The target is antibiotic biosynthesis monooxygenase from the Pseudomonas aeruginosa group.

Target sequence: MPALNPASHVVSIRARRGQSQLLGQRLHALALLGRAVPGCLRYEVSQAGEDADLWLIHSAWSDEDALLAHLCGEAQRVFAEVLWQALAATLEIEERIL

Starting antibody Fv, numbered sequentially along each chain: VH: QVQLQESGPGLVKPSETLSLTCTVSGFSVSRRTLHWVRQAPGKGLEWLGVIYTSGKTNYNTPFTSRLTISVDTSKNQFSLKLSSVTAADTAVYYCARFGRGIIDHWGQGTLVTVSS VL: EIVLTQSPDFQSVTPKEKVTITCRASQSDSFLFHWYQQKPDQSPKLLIKHIVQLDSGIPSRFSGSGSGTDFTLTINSLEAEDAATYYCQQLHNMLLTFGQGTKLEIK

Predicted structure:
């Protein structure tokens, strides 16, 4: 696996009002699972400092295949659940690599 | 700056092998998951298959016995070969780049006609 | 086998009309579910990603929704340039599947 161009992955998730703590619990649980995925180099969950309802996931992966395996696995379940269970109002995935 | 461009013969005889090349710029073929999709005239989009950054492939079930997708990193190209073609394989063929579970860039498409 | 079934296959529509297109998936759990727009003689264009998120530059009259196996694309006030064919697409078990398409034409 080439390590010269790791894949960065940023997810921005806005909690619905009153749901930020519960959303955070779900995202921290996902981070534990994500760190165990082969090819994961870093997986961090944080809140934006001034906005307690805005959650950020920053992760780094050895390559795009490793990231895709995570997206097709536990991440897709958690992301669908937080949207459909009304914990999150919005969820945006940003690409940082050309 | 990201570009994908299909090339190859526009006419192929029945029973022969359809062979197409996608030349990419703005990224390395070795760093992104790459797909072929086709569209028969007047019909919908049909996914053919994918090649991952590892070089592993996954083909749509109807094509598993006839389709080969490969990559040439030195030319920054990837290719499609579809054997034993019939008139049903007449279509516009698109190459495509996958990003984060989505096709984020499409080629312009190239029509391949299978005819005697 | 994964099948995406769109409804309707074809619809004649009037400008300013609200238009709803549905897509039913044979398998659930798809956050990796997207909508594409294709105009004649053009490549498909990403419209909505991840069920609900408009791609950059897409007008706000478009929206997506869905859960489980049932997904919907809505155009709240149709404009003439929205006449196109719309495809849903799912990635499930590393397999990529398109719906059969829904063609919208202006009356």
């Amino acid at each position: 696996m080439p390590a010269l161009n790791p894949a960065s992955h940023v997810v921005s998730i806005r909690a619905r009002r009153g749901q930020s703590q519960l959303l955070g619990q779900r995202l921290h649980a996902l981070a534990l699972l994500g760190r165990a995925v082969p090819g994961c180099l870093r997986y961090e969950v944080s809140q934006a400092g001034e906005d307690a309802d805005l959650w950020l996931i920053h992760s780094a992966w050895s390559d795009e295949d490793a990231l895709l395996a995570h997206l097709c696995g536990e991440a897709q379940r958690v992301f669908a659940e937080v949207l459909w269970q009304a914990l999150a109002a919005t969820l945006e995935i940003e690409e940082r690599i050309l | 700056q990201v570009q994908l461009q299909e090339s190859g013969p526009g006419l192929v005889k029945p029973s022969e092998t359809l062979s197409l090349t996608c030349t990419v710029s703005g990224f390395s073929v070795s760093r992104r998951t790459l797909h072929w999709v086709r569209q028969a005239p007047g019909k919908g989009l049909e996914w053919l298959g994918v090649i991952y950054t590892s070089g592993k492939t996954n083909y749509n079930t109807p094509f598993t016995s006839r389709l080969t997708i490969s990559v040439d990193t030195s030319k920054n190209q990837f290719s499609l070969k579809l054997s034993s073609v019939t008139a049903a394989d007449t279509a516009v063929y698109y190459c495509a780049r996958f990003g984060r579970g989505i096709i984020d860039h499409w080629g312009q498409g190239t029509l391949v006609t299978v005819s005697s | 086998e994964i099948v995406l079934t769109q409804s309707p296959d074809f619809q004649s529509v009037t400008p300013k009309e609200k238009v709803t297109i549905t897509c039913r998936a044979s398998q659930s759990d798809s956050f990796l579910f997207h909508w594409y727009q294709q105009k004649p003689d053009q490549s498909p264009k990403l419209l909505i990603k991840h069920i609900v998120q408009l791609d950059s530059g897409i007008p706000s009259r478009f929206s997506g929704s869905g859960s489980g196996t049932d997904f919907t694309l809505t155009i709240n006030s149709l404009e003439a340039e929205d006449a196109a064919t719309y495809y849903c697409q799912q990635l499930h078990n590393m397999l990529l599947t398109f719906g059969q398409g829904t063609k919208l034409e202006i009356k």

All structures and binding outcomes here are computed, not measured.

## Heavy Y52F

Q: What does heavy Y52F, which removes a hydroxyl from CDR-H2, do?

A: Predicted affinity is about the same, and the parent stays. Either ring rests against target Leu68, so the hydroxyl appears dispensable.

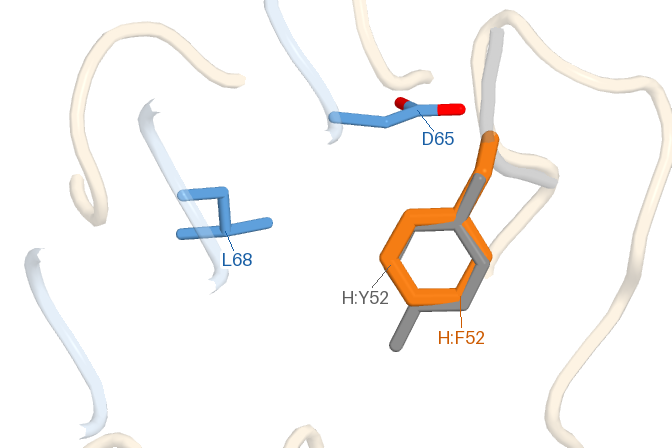
Heavy Y52F, with the old side chain gray, the new one orange, and target Asp65 and Leu68 blue. Each close-up shows one of several predicted models, with close polar atoms joined by dashes; the discussion ignores those that don't recur across predictions.

## Light S30H

Q: How does light S30H, in CDR-L1, fare?

A: It ranks about level with the parent and is not kept. Serine grazes target Gln76 and Trp84. Histidine packs against Gln76 and hydrogen-bonds to it, without evident benefit.

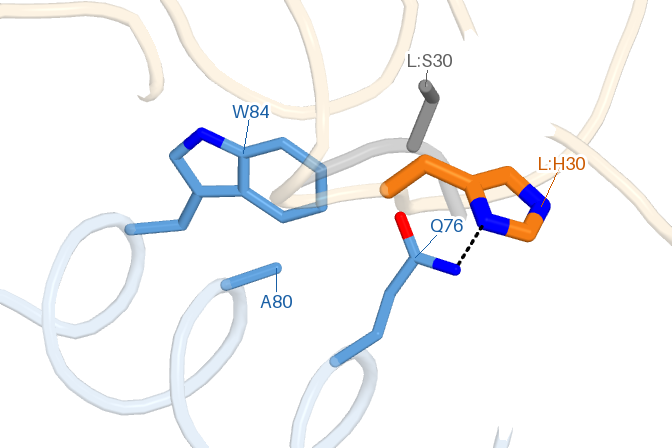
Light S30H with target Gln76, Ala80 and Trp84.

## Heavy Y52N and G101F

Q: What if heavy Y52N is paired with heavy G101F in CDR-H3?

A: The variant underperforms in silico and is dropped. Heavy Asn52 trades packing against target Leu68 for a hydrogen bond to Asp65. Where glycine only brushed target Leu68, heavy Phe101 meets target Leu67, Leu68, Leu71 and Ile93. The antibody shifts, however, and heavy Thr53 loses its hydrogen bonds to target Asp65. The lost ring, the added bulk or both could be responsible.

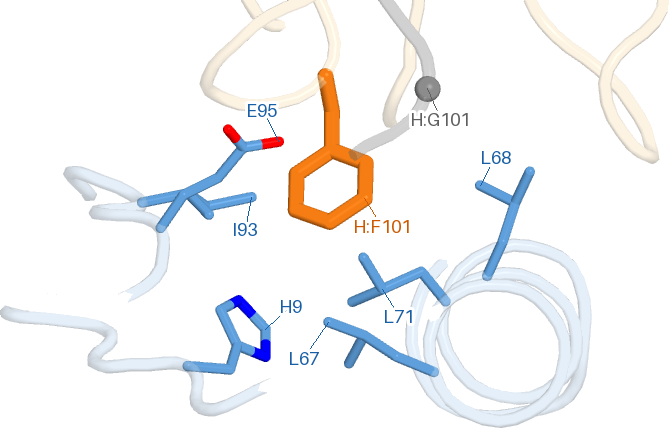
Heavy G101F with target Leu67, Leu68, Leu71 and Ile93.

## Light S30A

Q: What comes of trimming a serine with light S30A?

A: The ranking hardly moves, so serine stays. Alanine still grazes target Gln76, suggesting that the hydroxyl contributes little.

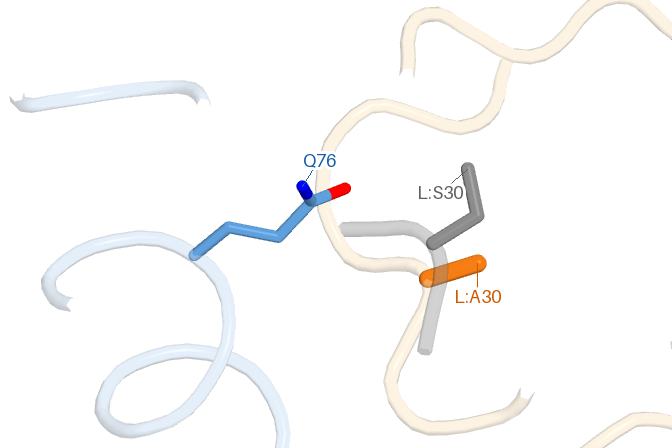
Light S30A with target Gln76.

## Heavy Y52T and light I51V

Q: How does heavy Y52T do alongside light I51V in CDR-L2?

A: Predicted affinity falls, and the parent stands. Heavy Thr52 leaves target Leu68 to pack and hydrogen-bond with Asp65, while light Val51 loses isoleucine's contact with target Trp84. Heavy Arg100 also loses its salt bridge to target Glu64. Reduced hydrophobic contact is a plausible cause, though neither substitution is tested alone.

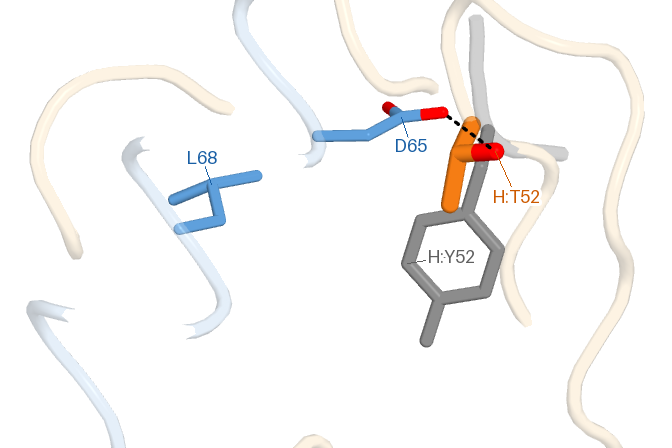
Heavy Y52T with target Asp65 and Leu68.

## Light Q53T

Q: What happens when light Q53T shortens a CDR-L2 side chain?

A: This variant ranks higher and becomes the parent. Glutamine lay against target Glu92, whereas threonine hydrogen-bonds to the backbone of target Leu91. A short polar side chain may fit this strand more easily. Elsewhere, heavy Arg100 moves from target Glu64 toward Ile93 and Glu95, so the gain need not be purely local.

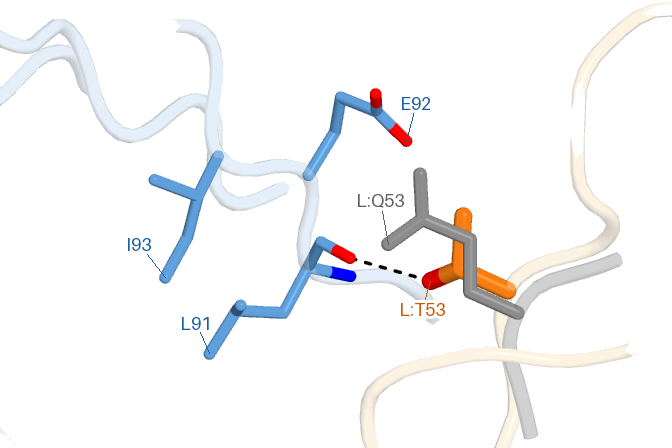
Light Q53T with target Leu91, Glu92 and Ile93.

## Heavy S54T

Q: What is the effect of heavy S54T, an added methyl in CDR-H2?

A: It gives a poorer predicted binder and is set aside. Serine hydrogen-bonds to target Asp65 through both backbone and side chain, but threonine keeps only the backbone bond. The methyl may stop the hydroxyl from facing the carboxylate.

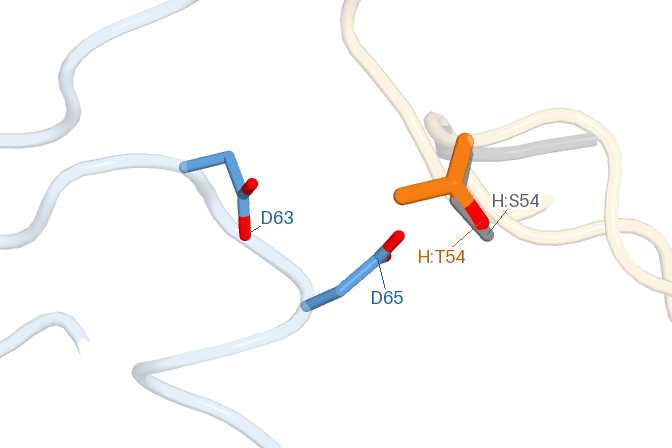
Heavy S54T with target Asp63 and Asp65.

## Light L32V

Q: Where does light L32V, in CDR-L1, rank?

A: Far lower, so leucine stays. It spans target Leu71 and Cys72, while valine reaches only Leu71. The shorter side chain probably covers this hydrophobic helical patch less well, though that may not explain so large a drop.

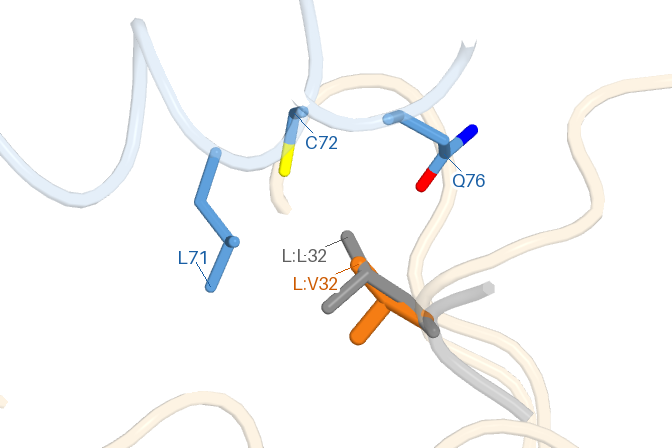
Light L32V with target Leu71, Cys72 and Gln76.

## Light D29P

Q: What does a proline in CDR-L1, light D29P, do?

A: It is predicted to destabilize the complex and is not kept. Aspartate sits against target Trp84, which proline only skims. Proline's rigid backbone may also suit the loop poorly.

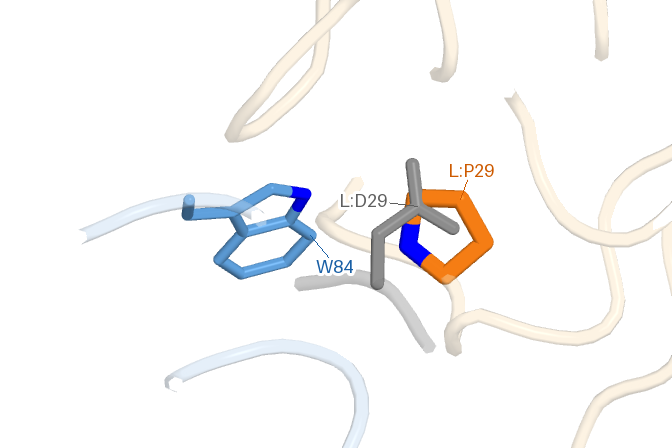
Light D29P with target Trp84.

## Light V52I

Q: How does light V52I, one carbon larger in CDR-L2, compare?

A: It roughly ties in silico, and the parent remains. Isoleucine turns glancing contacts with target Leu83 and Thr90 into fuller packing. Meanwhile light Lys49 loses its salt bridge to target Glu92, perhaps cancelling any gain.

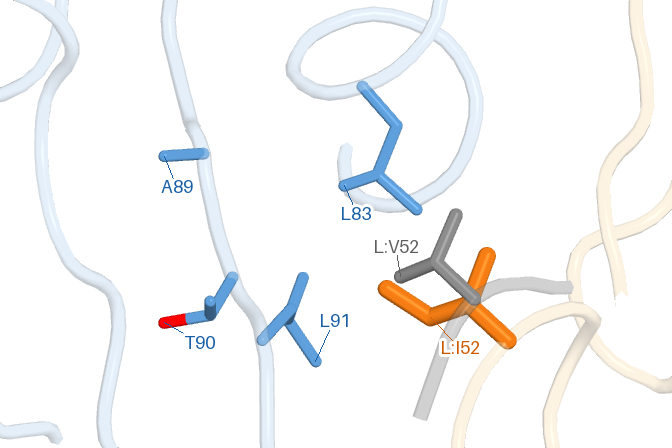
Light V52I with target Leu83, Ala89, Thr90 and Leu91.

## Heavy T33H

Q: What follows from heavy T33H in CDR-H1?

A: Predicted affinity rises, and the substitution is carried forward. Threonine hydrogen-bonded to target Glu64. Histidine instead lies against target Glu64 and Leu68 and hydrogen-bonds to Asp65. A compact polar ring seems suited to a helix that presents acidic and hydrophobic groups together.

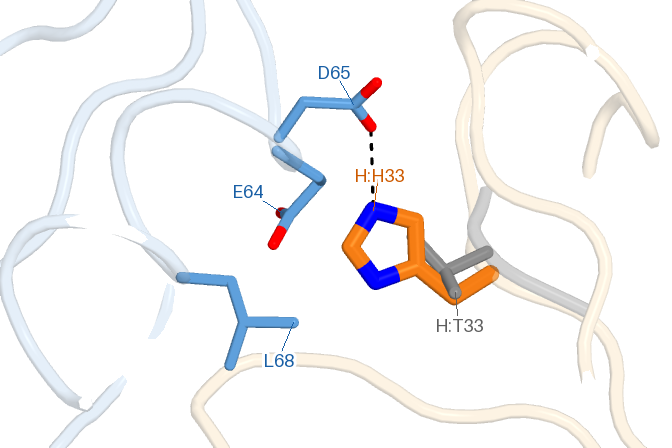
Heavy T33H with target Glu64, Asp65 and Leu68.

## Heavy R31Q and light L32D

Q: What about heavy R31Q in CDR-H1 together with light L32D?

A: The pair underperforms badly in silico and is discarded. Heavy Gln31 loses arginine's hydrogen bond and packing with target Asn5. Light Asp32 leaves target Leu71 for a salt bridge with target Arg96, and the antibody sits differently. A charge probably suits leucine's hydrophobic site poorly, but the two effects cannot be separated.

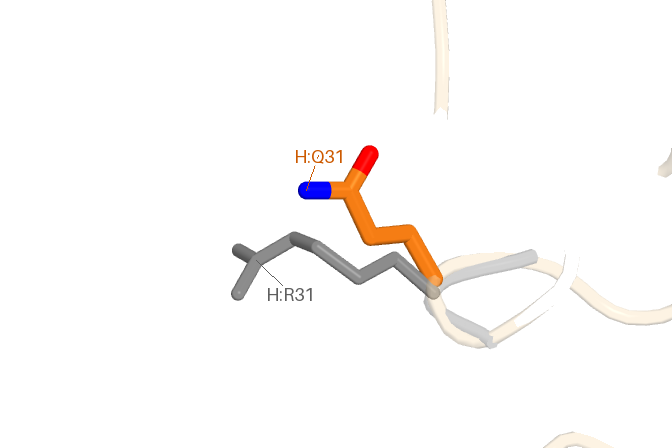
Heavy R31Q, with the old binder laid onto the new pose and no target residue close enough to draw.

## Heavy R32K and I102R

Q: How do heavy R32K in CDR-H1 and heavy I102R in CDR-H3 fare together?

A: They make a better predicted binder, which becomes the parent. Heavy Lys32 keeps arginine's salt bridges to target Glu64 and Glu95. Heavy Arg102 just brushes target Ile93, where isoleucine had no steady contact, and heavy Arg100 gains a salt bridge to target Glu94. Extra positive charge near this acidic strand may help, but neither substitution can be credited alone.

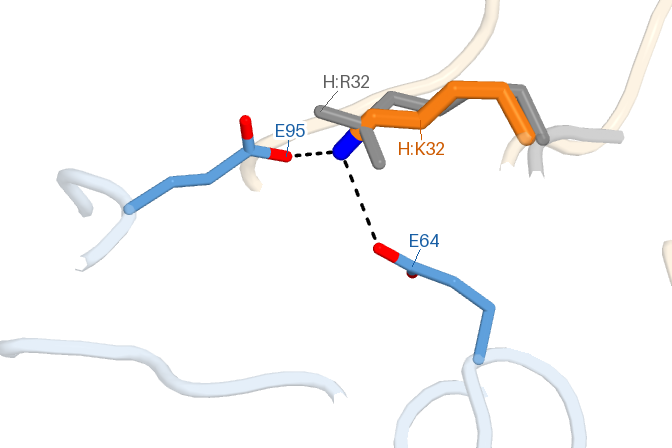
Heavy R32K with target Glu64 and Glu95.

## Heavy H33N and light S30N

Q: What do two asparagines, heavy H33N and light S30N, do?

A: The variant ranks lower, leaving the parent in place. Heavy Asn33 gives up histidine's hydrogen bond to the target Glu64 backbone and only grazes Asp65 and Leu68. Light Asn30 touches target Gln76 more loosely than serine does in this parent. The earlier tolerance at light 30 points toward the lost histidine, without proving it.

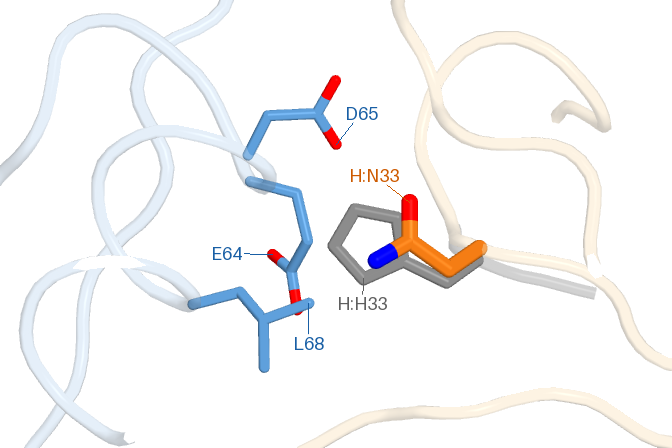
Heavy H33N with target Glu64, Asp65 and Leu68.

## Heavy H33Y

Q: And a larger ring, heavy H33Y?

A: Predicted affinity falls, so histidine stays. Tyrosine keeps the packing against target Glu64, Asp65 and Leu68 and adds hydrogen bonding to Asp65. However, heavy Tyr52 loses target Leu68, and heavy Thr53 loses its bonds to target Asp65. The bigger ring seems to displace its neighbours.

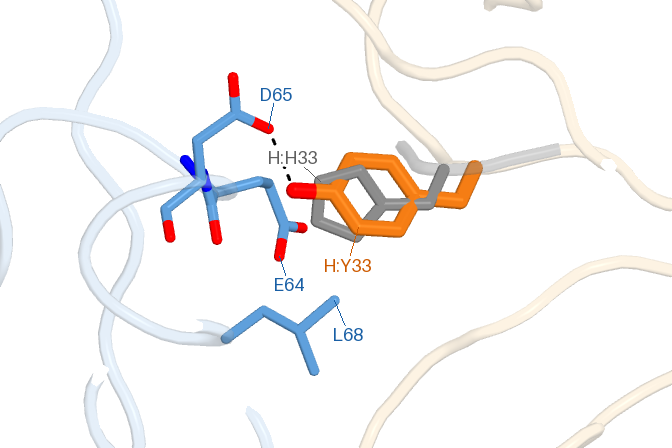
Heavy H33Y with target Glu64, Asp65 and Leu68.

## Light T53Q

Q: What happens if light T53Q restores glutamine in the present parent?

A: The variant ranks far lower, and threonine is retained. Glutamine also hydrogen-bonds to the target Leu91 backbone and adds packing against Thr90 and Leu91, so local contacts do not explain the drop. Its length may disturb the wider fit, since heavy Lys32 and Arg100 lose salt bridges to target Glu64 and Glu94, respectively.

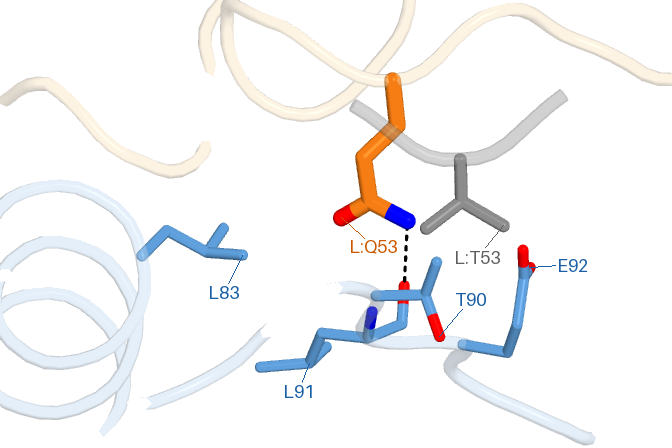
Light T53Q with target Leu83, Thr90, Leu91 and Glu92.

## What this target favors

The best design carries light Q53T and heavy R32K, T33H and I102R. It ranks far higher than the start, with a confidently predicted interface.

Final sequence: VH: QVQLQESGPGLVKPSETLSLTCTVSGFSVSRKHLHWVRQAPGKGLEWLGVIYTSGKTNYNTPFTSRLTISVDTSKNQFSLKLSSVTAADTAVYYCARFGRGRIDHWGQGTLVTVSS VL: EIVLTQSPDFQSVTPKEKVTITCRASQSDSFLFHWYQQKPDQSPKLLIKHIVTLDSGIPSRFSGSGSGTDFTLTINSLEAEDAATYYCQQLHNMLLTFGQGTKLEIK

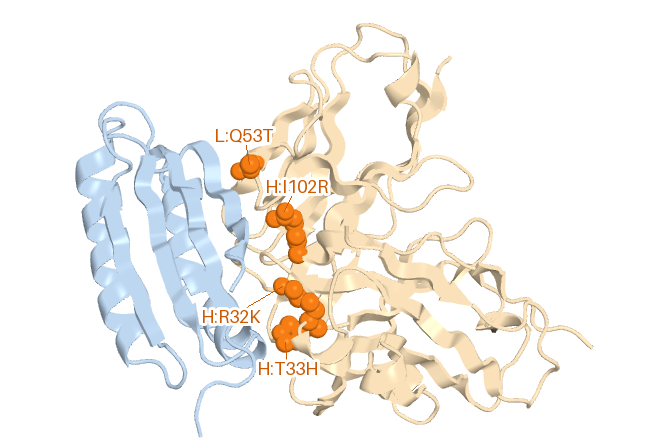
The final complex, with the target pale blue, the binder pale orange and side chains that differ from the start as orange spheres.

Around target Glu64, Asp65 and Leu68, the predictions favor histidine at heavy 33, serine at heavy 54 beside the hydrogen-bonding heavy Thr53, and probably an aromatic ring at heavy 52. Near target Glu94 and Glu95 they appear to favor positive charge, with heavy Lys32 and Arg100 forming the salt bridges.

On the light chain, they favor leucine at 32 against target Leu71, threonine at 53 beside the target Leu91 backbone, and aspartate over proline at 29, next to target Arg77 and Trp84. Light Phe31, never varied, covers target Gln76, Phe79, Ala80 and Leu91. Light 30 and 52 tolerate the single substitutions tried.

The predictions argue against a shorter or probably a charged side chain at light 32, glutamine at light 53, branching at heavy 54, and a ring at heavy 33 so large that its neighbours lose their contacts.